Student: A proline in a loop sits amid greasy and acidic side chains at this site on human Hikeshi. What does a 97-residue helical minibinder need to fit there?

The target sequence: MFGCLVAGRLVQTAAQQVAEDKFVFDLPDYESINHVVVFMLGTIPFPEGMGGSVYFSYPDSNGMPVWQLLGFVTNGKPSAIFKISGLKSGEGSQHPFGAMNIVRTPSVAQIGISVELLDSMAQQTPVGNAAVSSVDSFTQFTQKMLDNFYNFASSFAVSQAQMTPSPSEMFIPANVVLKWYENFQRRLAQNPLFW

The starting binder: SDRERLILLARWAAILLRKALRLARQGNTEEAKELIEKAILYLRRIEKLATTPEEEEIVEQAIEAAQEALQLLEQGKPDEVEEILQEAIELLEELIQ

Tutor: Every structure and binding outcome here is computed, not measured. The binder docks mainly through helix 1, with some contact from helix 2.

Student: The first round makes L8F and R11K in helix 1. Both old residues touch the target's M1, and L8 also touches its I44. Is the binder improved?

Tutor: It appears not; predicted binding worsens greatly. No reliable docked arrangement emerges, so there are no new contacts to read. Phenylalanine may be too bulky here.

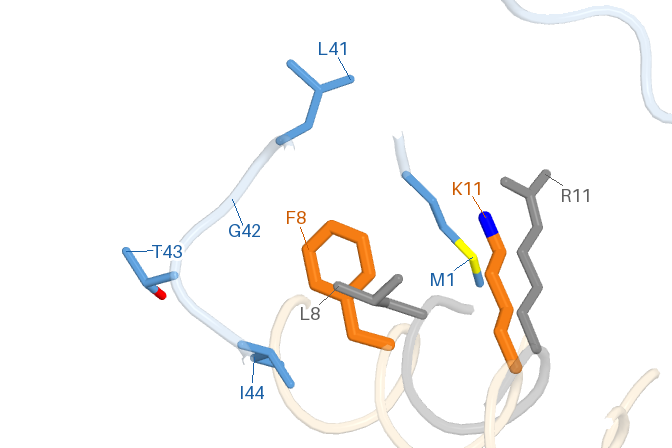
L8F and R11K, with old side chains in gray and new ones in orange, beside target residues including M1 and I44 in blue. In every panel, a dashed line is a polar contact in that particular model; the text goes by what most predictions agree on, which may be fewer bonds.

Student: Binder L9 rests on the target's I44. Will L9A with R11K let the starting design engage more strongly?

Tutor: No, less strongly, by prediction. K11 keeps the contact with target M1, but A9 only grazes I44, and binder L16 and L35 lose packing. Alanine is probably too short to cover that greasy side chain.

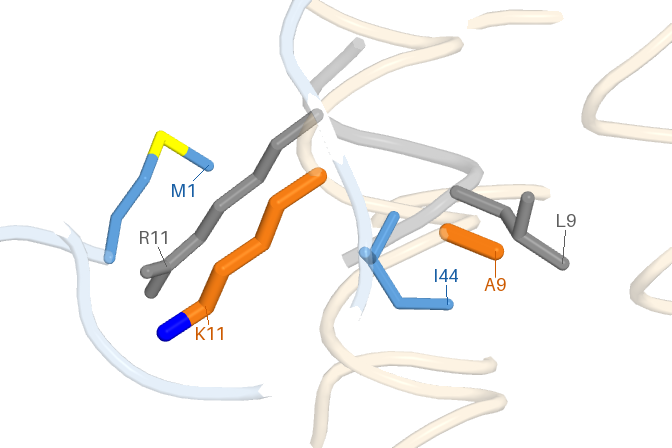
R11K and L9A beside target M1 and I44.

Student: Binder L23 just brushes the target's L117. Is L23Y with R11K an upgrade or a downgrade?

Tutor: A slight predicted downgrade. Y23 still only brushes L117, while binder L16 and L35 lose their hold on target M50 and L117. The ring seems to add little.

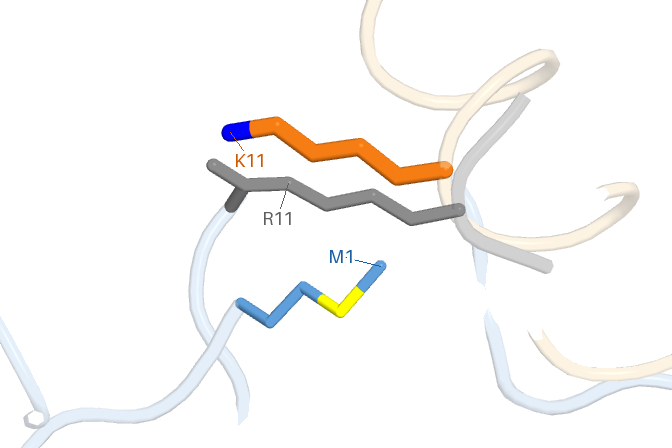
R11K beside target M1.

Student: Binder I15 lies against the target's E20, D21 and V115. Is the design improved by I15M with R11K?

Tutor: It appears not; modelled binding is far worse, and the binder finds no convincing placement. Perhaps compact, branched isoleucine fits where a longer, flexible methionine cannot.

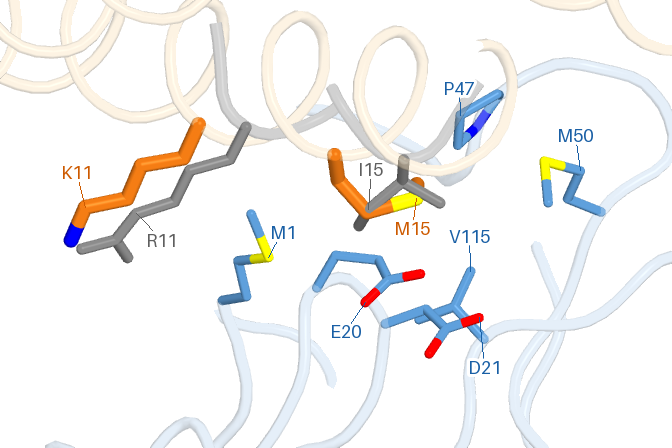
I15M and R11K near target M1, E20, D21 and V115.

Student: The binder's R22 sits near another positive charge, the target's K22. Will R22L with R11K strengthen engagement?

Tutor: Yes, stronger binding is predicted, and this becomes the best design so far. L22 makes no lasting contact, K11 stays on target M1, and binder I15 gains target M50. Relief of repulsion may contribute, as may leucine's liking for helices. R11K also appears in the losing variants, so its share is unclear.

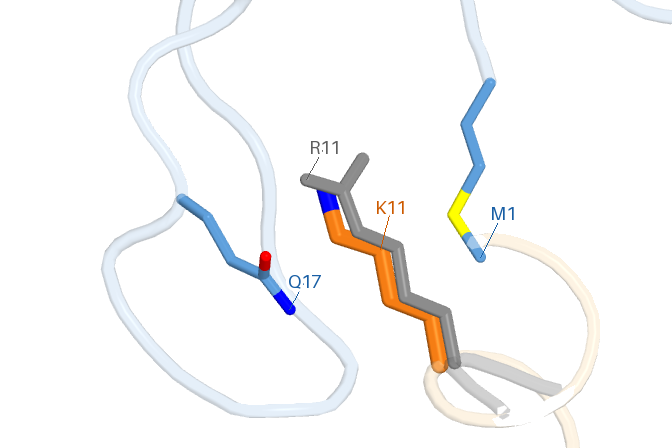
R11K beside target M1 and Q17.

Student: From that design come L22R and, in helix 2, L41K and R45I. Binder L22 and L41 have no stable target contact, and R45 skims the target's I44. Upgrade or downgrade?

Tutor: A large predicted downgrade, with no trustworthy complex. Restoring the positive charge near target K22 could hurt, but the three mutations cannot be separated.

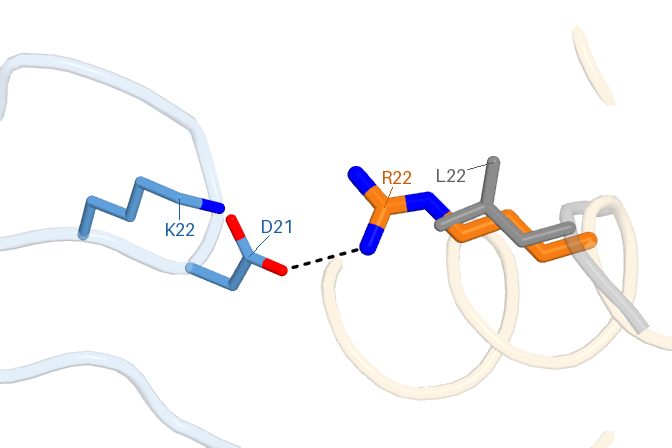
L22R near target D21 and K22.

Student: Binder I96, in helix 4, has no regular partner on the target. Does I96Y improve the design?

Tutor: It appears not; predicted binding hardly changes. Y96 lightly touches target Q17 and E20, while binder L16, K19 and L35 lose some packing. The mutation is set aside.

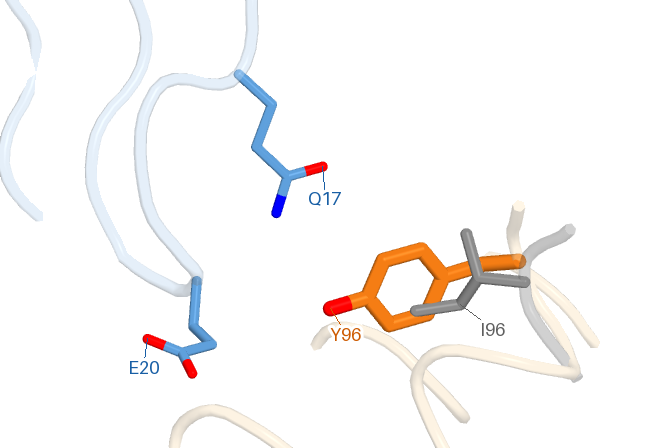
I96Y near target Q17 and E20.

Student: Next are L8I, L41E and E93K. Binder L8 touches target M1 and I44, L41 has no steady partner, and E93 lies near the like-charged target E20. Will the binder engage more strongly?

Tutor: Yes, far more strongly in the prediction, and all three are carried forward. K93 packs against target E20 and forms a salt bridge with it, I8 keeps both partners, and E41 still has none. Binder R5 now reaches target I44 as W12 stops packing there, and K11 hydrogen bonds to target Q17. Turning repulsion into attraction is a plausible reason, though no mutation is isolated.

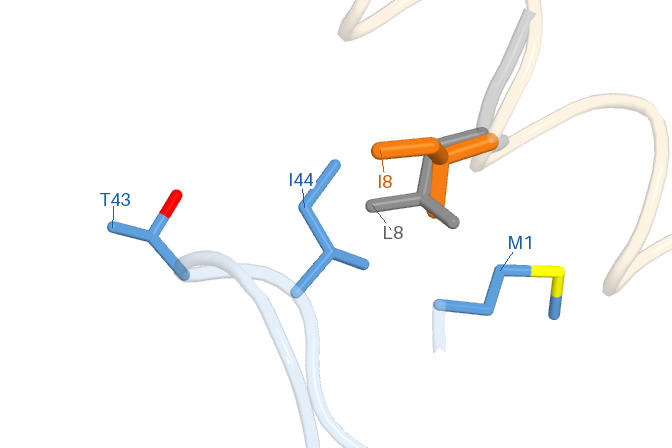
L8I beside target M1, T43 and I44.

Student: In helix 2, E34 has no consistent target contact, and K38 hydrogen bonds to the backbone of target E48. Is E34Y with K38M an upgrade or a downgrade?

Tutor: Neither; it is a predicted sideways move, and is not kept. Y34 hydrogen bonds to target E48 and M38 leans on target P47, but the backbone bond goes, as does binder L35's contact with target L117. Gains and losses may cancel.

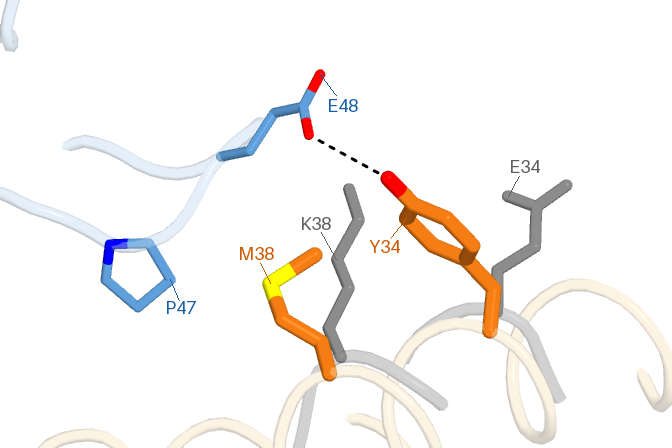
K38M and E34Y beside target P47 and E48.

Student: Is the binder improved by L23M, where leucine grazes the target's L117?

Tutor: It appears not; computed binding is about the same, so leucine stays. M23 also just grazes L117. Binder R5 gains a hydrogen bond to target T43 while L35 slips off L117, perhaps an even trade.

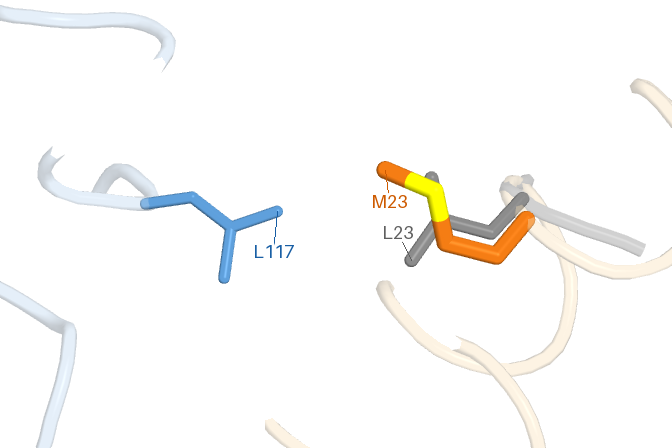
L23M beside target L117.

Student: Binder W12 nestles among target M1, M40, P45, F46, P47 and V115, and hydrogen bonds to the backbone of I44 and P45. Binder L16 covers target P47 and M50. Will W12H and L16V strengthen engagement?

Tutor: No, the binder is predicted to engage far less strongly. H12 keeps only target P45, with its backbone bond, and P47, while V16 keeps only P47. Binder R5, I8 and L9 all come off target I44. The smaller side chains probably leave this hydrophobic patch underfilled.

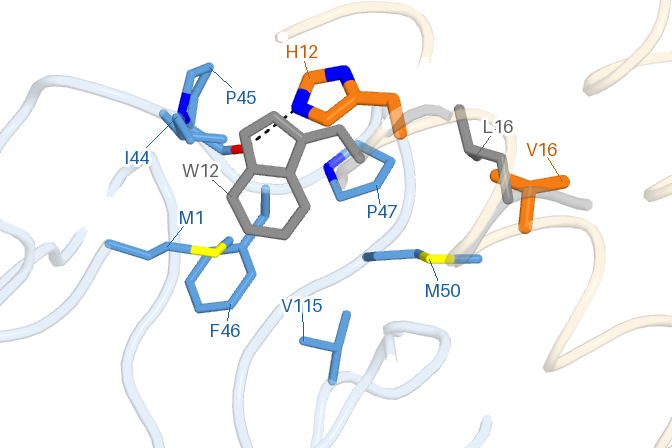
W12H and L16V among target residues including P45, F46, P47 and M50.

Student: Binder E31, in helix 2, is near the target's similarly acidic D119, and I96 has no settled contact. Is E31R with I96Y an upgrade or a downgrade?

Tutor: A predicted upgrade, and both join the best design so far. R31 forms a salt bridge with target D119, and Y96 skims target Q17 and E20, although binder E90 now sits near E20 too. Since I96Y alone made little difference on an earlier design, the charge reversal is the likelier cause.

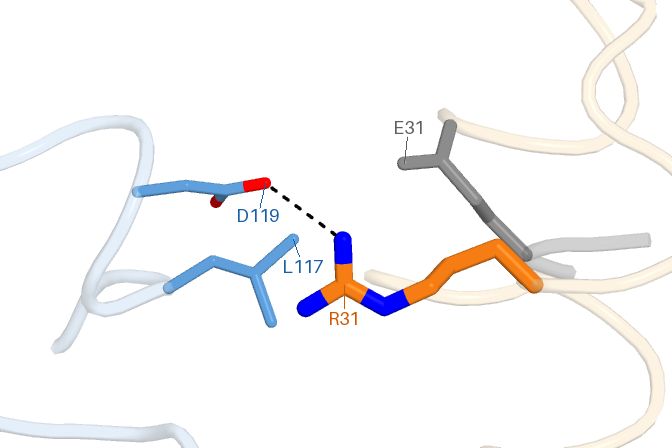
E31R beside target L117 and D119.

Student: Now take L22E, L35F and Y96I. Binder L22 has no firm contact, L35 rests on target L117, and Y96 skims target Q17 and E20. Is the binder improved?

Tutor: It appears not; predicted binding worsens. F35 still rests on L117, E22 and I96 hold nothing steadily, and binder L16 loses target M50. Glutamate gains no salt bridge to target K22, so an opposite charge nearby guarantees nothing. The bulkier F35 might shift the packing, but any of the three could be responsible.

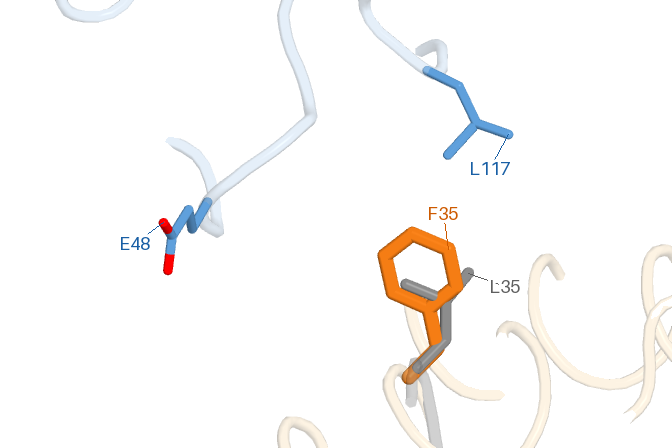
L35F near target E48 and L117.

Student: With the same L22 and Y96 as the starting point, will L22Q and Y96I let the binder engage more strongly?

Tutor: No, slightly less strongly, as modelled. Neither new residue keeps a target contact, and the contacts don't explain the dip. Leucine may support helix 1 better than glutamine or glutamate, but both variants also lose Y96.

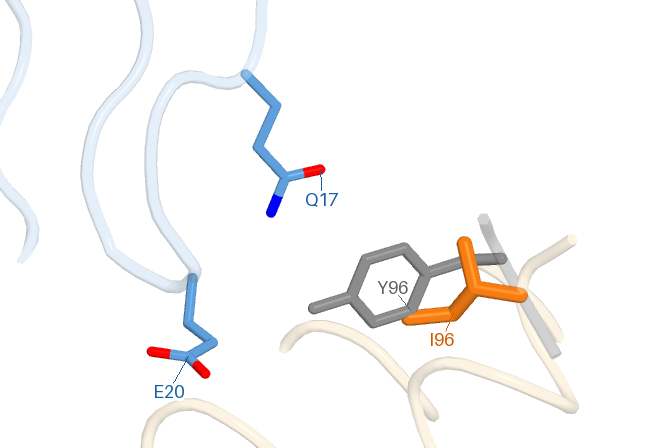
Y96I near target Q17 and E20.

Student: Binder W12 fills the patch around target P47, and I15 touches target E20, D21, M50 and V115. Is W12L with I15K an upgrade or a downgrade?

Tutor: A large predicted downgrade, with no dependable docking. Leucine lacks tryptophan's broad ring and its hydrogen bond donor, while lysine brings a charge to a partly greasy spot, despite the acids nearby. Either could be damaging.

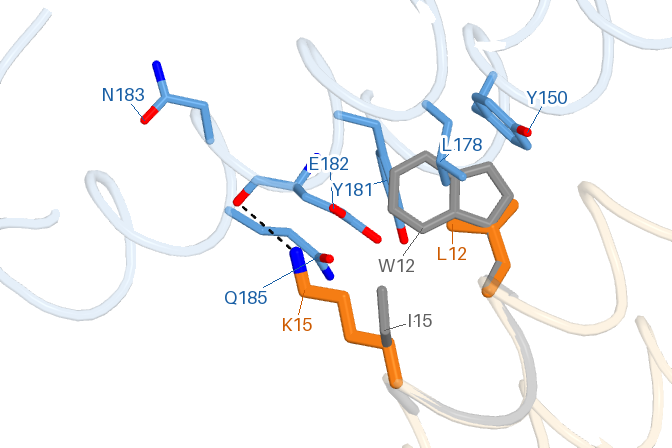
W12L and I15K, with the old binder laid onto the new pose, near target residues including Y150, L178, Y181 and E182.

Student: Which design comes out best overall?

Tutor: The one carrying L8I, R11K, R22L, E31R, L41E, E93K and I96Y. It is predicted to bind far better than the start, with a confidently modelled interface.

Its sequence: SDRERLIILAKWAAILLRKALLLARQGNTERAKELIEKAIEYLRRIEKLATTPEEEEIVEQAIEAAQEALQLLEQGKPDEVEEILQEAIELLKELYQ

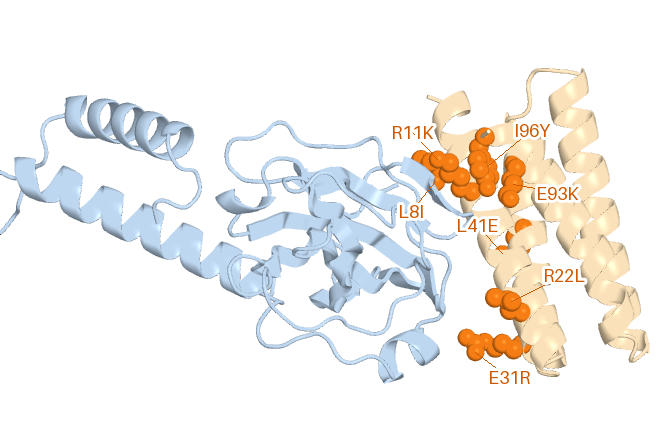
The whole final complex, with the target pale blue, the binder pale orange and side chains that differ from the start as orange spheres.

Student: So what does this target want from a binder?

Tutor: The predictions favor a hydrophobic face on helix 1, centered on W12, which lies against the target's P45 to P47 stretch and hydrogen bonds to the loop backbone. Binder I8 and L9 cover target I44, I15 and L16 cover the patch of target P47, M50 and V115, and L23 and L35 meet target L117.

Around that core, they favor positive residues facing the target's acids: binder R18 and K93 at E20, K19 at D21, and R31 at D119. At binder position 22, the better designs carry leucine. Most mutations come in groups, so these individual preferences are inferences.

The predictions argue against like charges facing each other, against shrinking binder positions 9, 12 and 16, and against phenylalanine at 8 or methionine or lysine at 15. Swaps at the binder's rim, at 23, 34 and 38, bring no predicted gain.